Designing a minibinder against a Verrucomicrobiae SGNH hydrolase

Our target is an SGNH hydrolase-type esterase domain-containing protein from a Verrucomicrobiae bacterium, and our binder is a minibinder of 82 residues.

Here is the target sequence, which may cover just one domain: MVRFAHSRWLPALAVALLLSPSSLPAADQPAAVRWEKDLAKFATADRENLPTQGGILFLGSSSIRKWDTLAEDFAGLPVLNRGFGGSQMSDAADLVEQLVFPYAPRQIVLYEGDNDLNNGKSHERVLSDFRTFVDRVRERLPGCRISIIAIKPSPKRWHLKETIYYTNRLLSEWAMVDPKLDFIDVVRPMLDENGEPRPELFVEDGVHMTPAGYAIWTQAVRPFLH

And here is the starting design: MTPEEFRELFERIVALADRVFAPRAPDEAVIQIYPRGGKGYGLFVVRLDEERNEVEEVALNRDFASLEELEAFLRRLEAEQA

The predicted pose of the binder on its target:
């Protein structure tokens, strides 16, 4: 059987298949592939209830995703929740075509950087990724206001407090000199008088918030919404 | 005020705050100045104990109606240290 000699080429085909984008480790795949389940869920939600165009987009990681009371907290405003758990600043920047432009928001309220620092990214990398996000949004939506929520003082991550404070300082300084950026300080109201995280604002994991934590965020965010 | 004049004022205030609160290293004091959504500006200063990985103190937590008032406050503190 001469065709049995062609079986020696199957190892090469197997190697080629191992190098295909769909067979790569998840961390090496494009963001649209890595987040395809979240993107499909959002696309389904849009087909079921088309969001208001030109509204206020709440974008970010699990603190945004878990904000189940968002519409009630900002009743009368066209708010949209597009939080996706475990995301980092680079994910938001890479997915503007899927998560921002379909809604043409007049304002984005962003919460990213928390997971970035917890995964060992530097404050420089967080700032650089945020600049990429801002630039990509403004390329298509030059009038869009971008309001970044400060990285919160979660008890589980408070060993990172120095880097959290420094990252927040750099974000606030940038917002001071950019007329279409806002920095929303949630840190001060989430600290006790000794500068330690108020534990009642967080659930048992020390990262995600209770309703009391979201009440603080609602109060902090409201003055920046237009 | 022009955007350049505002940037110069803000950068001057940042430098002044650094002189007043963190003369040795950024790690000993973290200074944050931020807008309050049309309600003026906040100044927040916290000192960290690096050796114990603890907050040593909240050195300042104060709001100002304008950057000019914030600057005047910092200049007064600097003069008191001289």
């Amino acid at each position: 059987m001469v065709r049995f000699a062609h079986s020696r080429w199957l190892p090469a085909l197997a190697v080629a298949l191992l190098l295909s984008p769909s067979s790569l480790p998840a961390a090496d795949q494009p963001a649209a592939v890595r987040w395809e389940k979240d993107l499909a869920k959002f696309a389904t939600a849009d087909r079921e209830n088309l969001p208001t165009q030109g509204g206020i987009l709440f974008l970010g990681s699990s603190s945004i995703r878990k904000w189940d009371t968002l519409a009630e907290d900002f009743a009368g405003l066209p708010v949209l929740n597009r939080g996706f758990g475990g995301s980092q600043m680079s994910d938001a920047a890479d997915l503007v075509e899927q998560l921002v432009f379909p809604y043409a928001p007049r304002q984005i309220v962003l919460y990213e950087g928390d997971n970035d620092l917890n995964n060992g990214k530097s404050h420089e990398r967080v700032l650089s990724d945020f600049r990429t996000f801002v630039d990509r949004v403004r390329e298509r939506l030059p009038g869009c206001r971008i309001s970044i929520i400060a990285i919160k003082p979660s008890p589980k991550r408070w060993h990172l407090k120095e880097t959290i404070y420094y990252t927040n300082r750099l974000l606030s300084e940038w917002a001071m000199v950019d007329p279409k950026l806002d920095f929303i300080d949630v840190v001060r109201p989430m600290l006790d008088e000794n500068g330690e995280p108020r534990p009642e604002l967080f659930v048992e994991d020390g990262v995600h918030m209770t309703p009391a934590g979201y009440a603080i965020w609602t109060q902090a965010v409201r003055p920046f919404l237009h | 005020m022009t955007p350049e004049e505002f940037r110069e004022l803000f950068e001057r205030i940042v430098a002044l705050a650094d002189r007043v609160f963190a003369p040795r290293a950024p790690d000993e004091a973290v200074i944050q100045i931020y807008p309050r959504g049309g309600k003026g500006y906040g100044l927040f200063v916290v000192r960290l104990d690096e050796e114990r990985n603890e907050v040593e103190e909240v050195a300042l937590n104060r709001d100002f109606a304008s950057l000019e008032e914030l600057e005047a406050f910092l200049r007064r503190l600097e003069a008191e240290q001289a």

The site centers on a helical stretch of the target that presents K161, E162, Y165, R169, S172, E173, M176 and V177, with F183, D185, R188 and L191 nearby. It mixes charged side chains with hydrophobic ones. The binder meets it with three strands, their loops and its first helix, with a small contribution from its second. Every residue we edit is the binder's, and every residue numbered above 82 is the target's.

Nobody has measured binding here: the structures and the outcomes all come from a model that predicts structure. We compare each candidate with the running best, which at first is the starting design.

Candidate 1. V30→I + E50→R is expected to enhance affinity. In the binder's first strand, position 30 rests against the target's Y165 with either side chain. The bigger difference is in the loop, where E50 places a negative charge beside the target's E162. Arginine packs against that glutamate and forms a salt bridge with it. The binder's N53 also gains a hydrogen bond to the backbone of H159, while L48 leaves Y165. Turning repulsion into attraction is the likely explanation, although the edits are not separated. Both go into the running best.

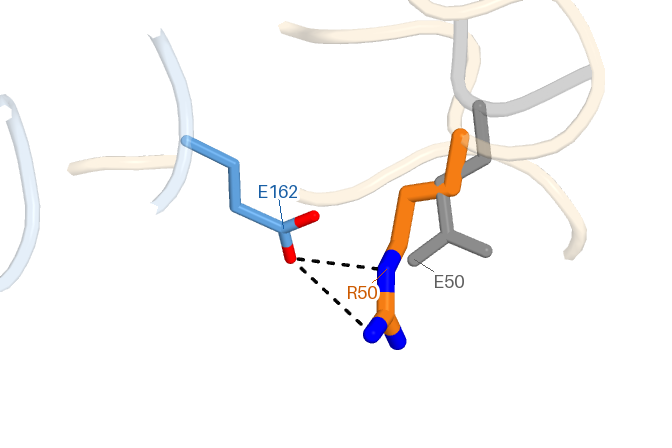
E50→R beside the target's E162, with the old side chain in gray, the new one in orange and target residues in blue. Each close-up shows one of several predicted models, with close polar atoms joined by dashes; the text counts only contacts that most of the models share.

Candidate 2. G42→Y is computed to be strongly unfavorable. This glycine in the second strand only grazes the target's R188. Tyrosine lies against both D185 and R188 and hydrogen-bonds to D185, so the new contacts alone would suggest a gain. Perhaps a large ring costs more to accommodate here than those contacts return. We keep the glycine.

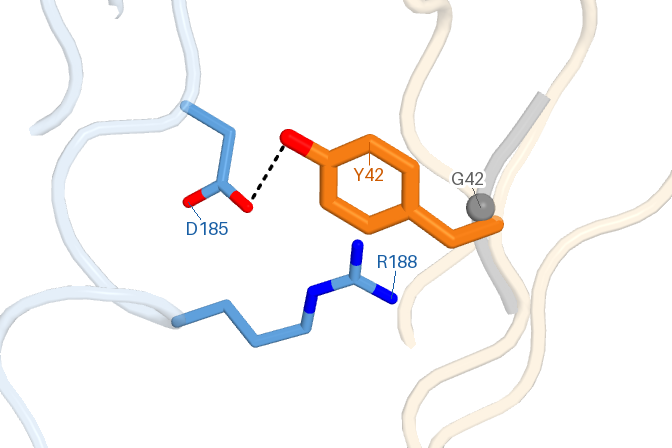
G42→Y with the target's D185 and R188.

Candidate 3. With R7→I + D18→N, we expect sharply reduced affinity. Both positions lie in the first helix, where R7 packs against the target's V177 and D18 forms a salt bridge with R169. Neither replacement holds a steady contact. The binder shifts on the target, and L48, R50 and N53 lose contacts around H159, K161 and E162. Asparagine has roughly the shape of aspartate without its charge, so the missing bridge is a plausible cause, but R7 may matter too. Neither edit stays.

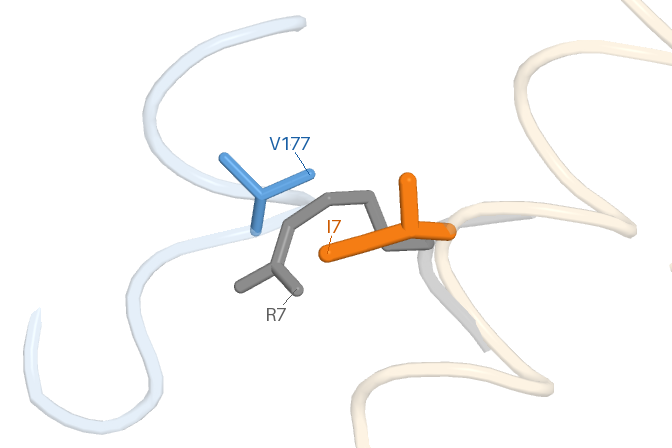
R7→I with the target's V177.

Candidate 4. I30→A is computed to be essentially neutral. Alanine still touches the target's Y165, and the binder's D27 comes near the like-charged E162. Position 30 seems to need little bulk, which also points toward the arginine as the useful edit in candidate 1. The running best retains I30.

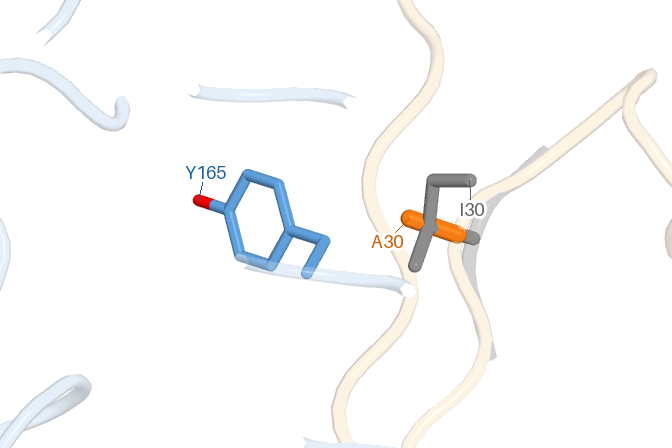
I30→A against the target's Y165.

Candidate 5. The model computes Q32→Y to be highly unfavorable. Here the glutamine, in the first strand, hydrogen-bonds to the backbone of the target's Y165 and lies along R169. Tyrosine packs against N168, R169 and F183 but gives up that bond. Elsewhere, the binder's Y34 gains a hydrogen bond to D185 and R50 loses its packing on E162. A flexible amide may suit this spot better than a rigid ring, and Q32 remains.

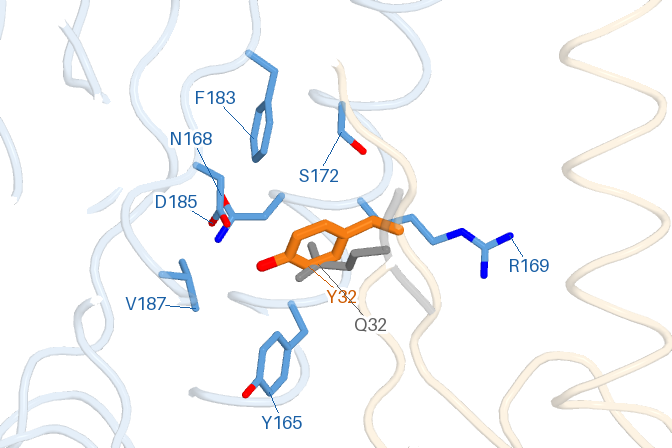
Q32→Y among target residues including Y165, N168, R169 and F183.

Candidate 6. F6→K + G42→S is computed to be favorable. In the first helix, lysine packs against the target's M176 as phenylalanine does, presumably through the hydrocarbon part of its side chain. Serine at 42 now touches R188 and hydrogen-bonds to it, while the binder's L67 loses contact with M176. Set beside candidate 2, this suggests that position 42 can take a small hydroxyl side chain more easily than a large one. We cannot divide the credit, and both edits join the running best.

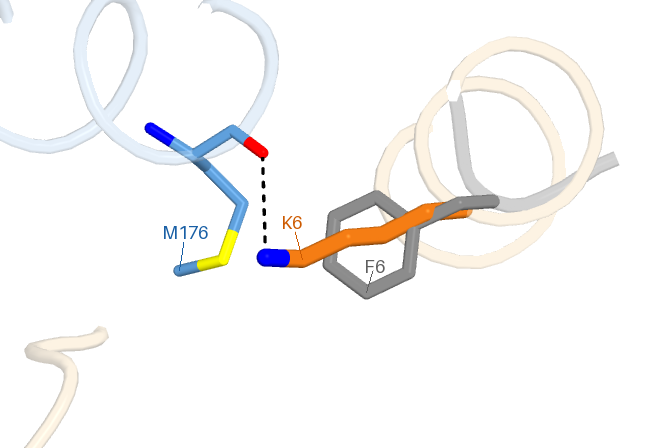
F6→K next to the target's M176.

Candidate 7. Next comes K6→V + K39→W, which is expected to reduce affinity. Valine hardly reaches the target's M176, where both lysine and phenylalanine pack. Loop position 39 has no lasting contact with the target before or after. The simplest reading is that position 6 needs length, though the tryptophan could have a cost of its own. We drop both edits.

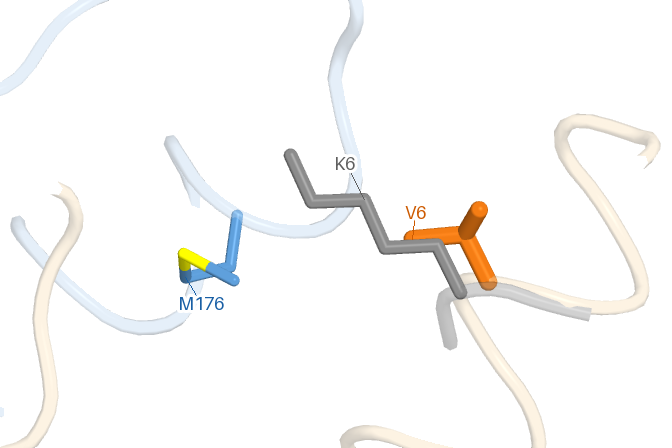
K6→V next to the target's M176.

Candidate 8. For R36→A + L48→V, the computed effect is very unfavorable. Alanine removes a positive loop charge from the vicinity of the target's R188, which sounds helpful, but makes no steady contact itself. In the second strand, leucine packs against E162, and valine against both K161 and E162. The binder's Q32 gains a hydrogen bond to the backbone of Y165. These contacts do not explain the loss, and either edit could be responsible. The running best is unchanged.

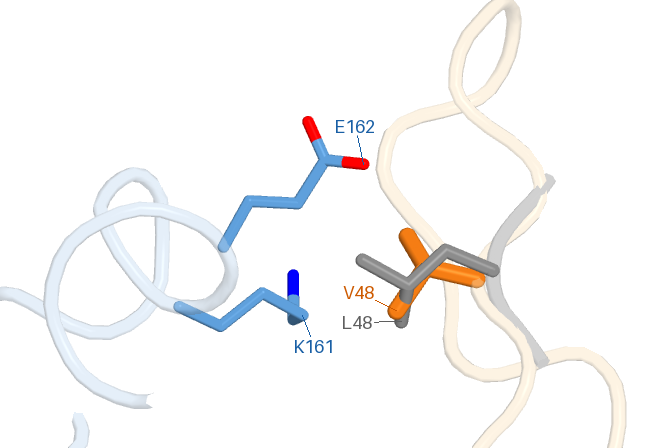
L48→V with the target's K161 and E162.

Candidate 9. I33→T is expected to enhance affinity. This isoleucine in the first strand only brushes the target's S172 and M176, whereas threonine settles against N168. Farther along the binder, L48 regains Y165 and V55 picks up E196. Threonine is branched like isoleucine but smaller and polar, which may let the strand sit more comfortably against the target. This time a single edit earns the credit, and we carry it forward.

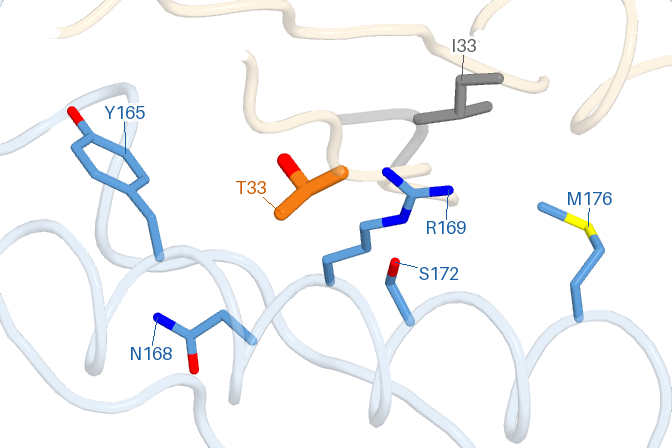
I33→T among the target's Y165, N168, R169, S172 and M176.

Candidate 10. A large reduction in affinity is expected from D18→N + R36→Y. Again asparagine loses the salt bridge to the target's R169. In the loop, arginine skims M176, F183 and F224, and tyrosine only skims R188. The binder shifts, undoing the contacts of L48 with Y165 and V55 with E196. Both candidates carrying N18 move in this way, so D18 looks like an anchor. But both replacements of R36 also belong to poor candidates, and neither position is tested alone. We keep D18 and R36.

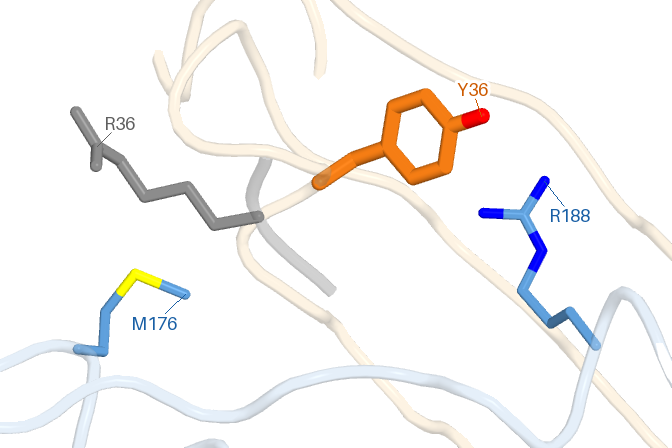
R36→Y with the target's M176 and R188.

Candidate 11. R50→P + E54→D is computed to be strongly unfavorable. Proline gives up the arginine's packing and salt bridge with the target's E162. In the third strand, E54 scarcely touches K161, while aspartate forms a salt bridge with it but also approaches the negative E196. The binder's N53 loses its hydrogen bonds to H159 and K161, and L48 leaves Y165, although L67 returns to M176. Proline may disturb the loop as well as removing its charge, and the new bridge apparently cannot compensate. Neither edit is adopted.

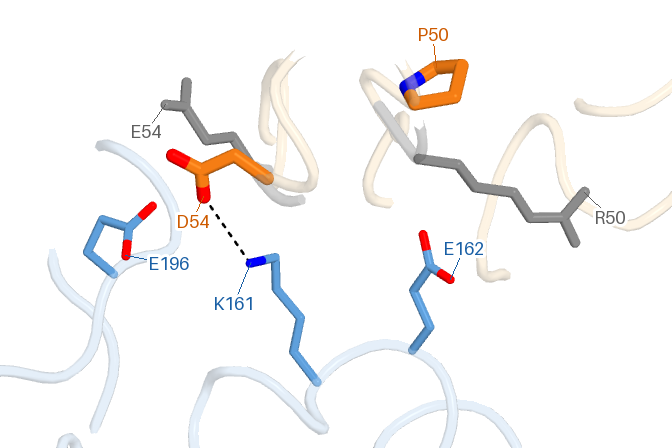
R50→P + E54→D with the target's K161, E162 and E196.

Candidate 12. The single edit G37→N is computed to be favorable. This loop glycine lightly touches the target's F224, and asparagine makes similarly faint contact with R188 and F224, too little to explain the gain. Elsewhere, the binder's I31 now packs against R169 and R36 against M176. The effect may therefore be indirect, through the way the loop positions its neighbors. N37 enters the running best.

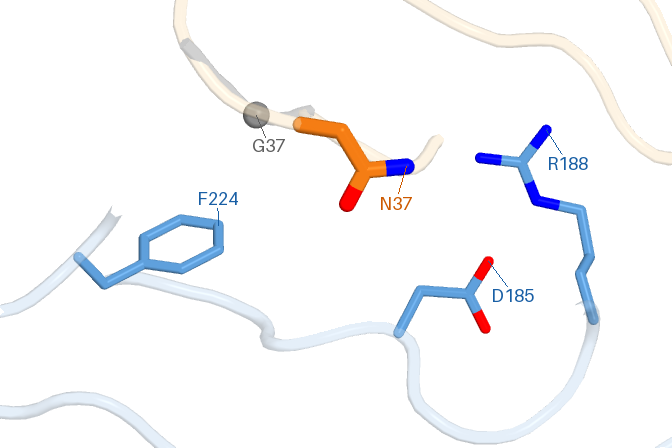
G37→N near the target's D185, R188 and F224.

Candidate 13. We expect Q32→F to reduce affinity. In the present running best, the glutamine hydrogen-bonds to the target's R169. Phenylalanine can lie against that arginine but cannot keep the bond. The binder's I31 comes away from E162 and R169, and P35 from R188. As with tyrosine, a ring replaces a polar contact and seems to unsettle other parts of the interface. Glutamine stays.

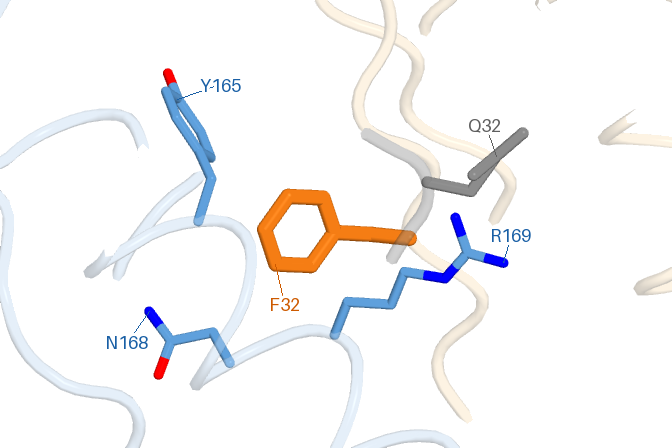
Q32→F with the target's Y165, N168 and R169.

Candidate 14. Together, Q32→F + T33→I are expected to reduce affinity greatly. Phenylalanine packs against the target's Y165, N168 and R169, again without the hydrogen bond. Threonine at 33 now sits against F183, while isoleucine only grazes S172 and M176. The binder's I31 loses E162, Y165 and R169, and new contacts from I30 to Y165 and Y34 to D185 do not appear to make up for it. The loss exceeds that of Q32→F alone, which implicates the isoleucine. We take neither edit.

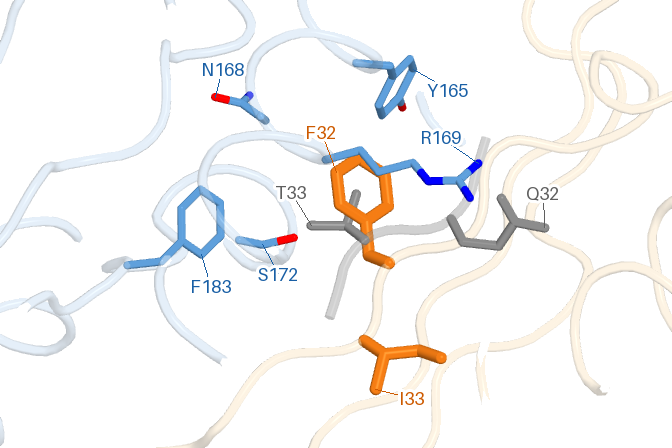
Q32→F + T33→I among the target's Y165, N168, R169, S172 and F183.

Candidate 15. On its own, T33→I is computed to be highly unfavorable. Packing against the target's F183 gives way to a backbone hydrogen bond with S172. The binder's I31 gains a backbone hydrogen bond to R169 but loses its packing on E162, Y165 and R169, while I30 and Q32 move against Y165. Position 33 thus seems to govern how the whole strand lies, and the added backbone bonds do not rescue this arrangement. T33 remains.

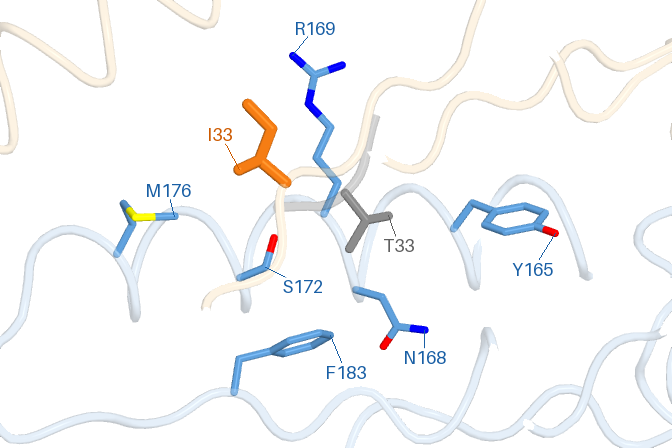
T33→I among target residues including Y165, S172 and F183.

Candidate 16. D18→E + T33→I is expected to reduce affinity. Glutamate preserves the salt bridge with the target's R169. Isoleucine again trades F183 for a backbone bond to S172, and the binder's I31 loses the same packing as I30 and Q32 move onto Y165, with I30 also reaching Y166. The setback is milder than with T33→I alone, so glutamate seems tolerated and may even help in this setting, though it is never tried alongside T33. The running best stands.

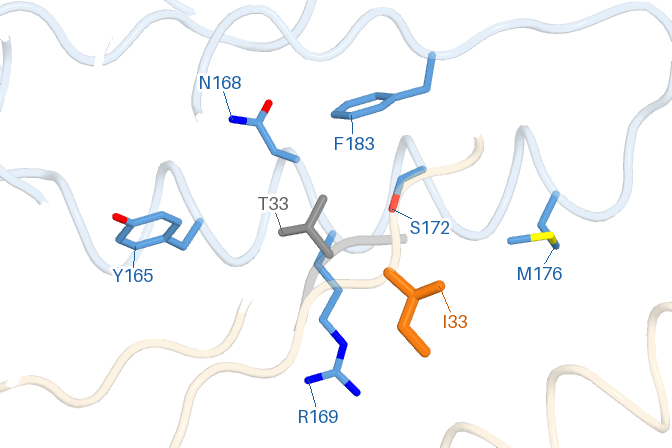
T33→I with the surrounding target residues, including R169, S172 and F183.

The overall best is candidate 12, which carries F6→K + V30→I + I33→T + G37→N + G42→S + E50→R. Its modelled interface is confident, and it is expected to have much higher affinity than the starting design.

Its sequence is: MTPEEKRELFERIVALADRVFAPRAPDEAIIQTYPRNGKGYSLFVVRLDRERNEVEEVALNRDFASLEELEAFLRRLEAEQA

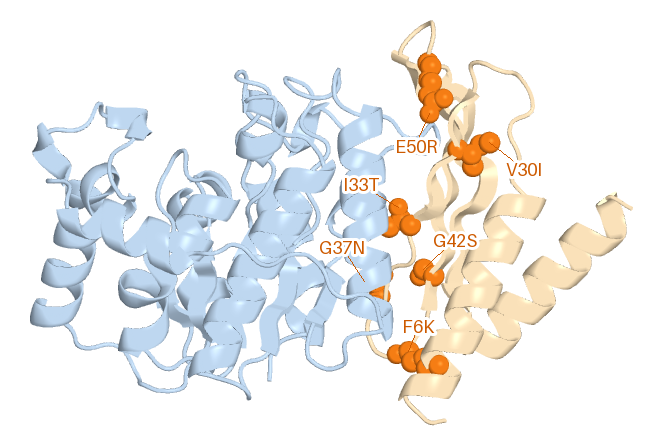
The final complex, with the target in pale blue, the binder in pale orange and the side chains that differ from the start as orange spheres.

So what does this target want from a binder? The predictions favor complementary charges: arginine at binder position 50 facing E162, and an acid at 18 facing R169. Along the first strand they favor glutamine at 32 to hydrogen-bond with R169 and threonine at 33 against F183, with I31 lying across E162, Y165 and R169. Position 30 tolerates a small side chain. Asparagine is favored at 37, perhaps indirectly. Less certainly, since they arrive together, the predictions favor a long side chain at 6 to reach M176 and a small serine at 42 to bond with R188.

The modelled interface also relies on positions we never vary. The binder's F10 and Y41 cover M176, F44 and V46 lie against L191 and Y165 respectively, N53 bonds to H159 and K161, and N61 and D63 engage R188.

The predictions argue against aromatic rings at 32, tyrosine at 42 and isoleucine at 33, even when these add contacts. On the evidence of paired edits, they also discourage neutralizing D18, putting proline at 50, shortening K6 or L48, and replacing R7 or R36. Overall, they favor matched charges and modest polar side chains that let the binder's strands lie well against the target.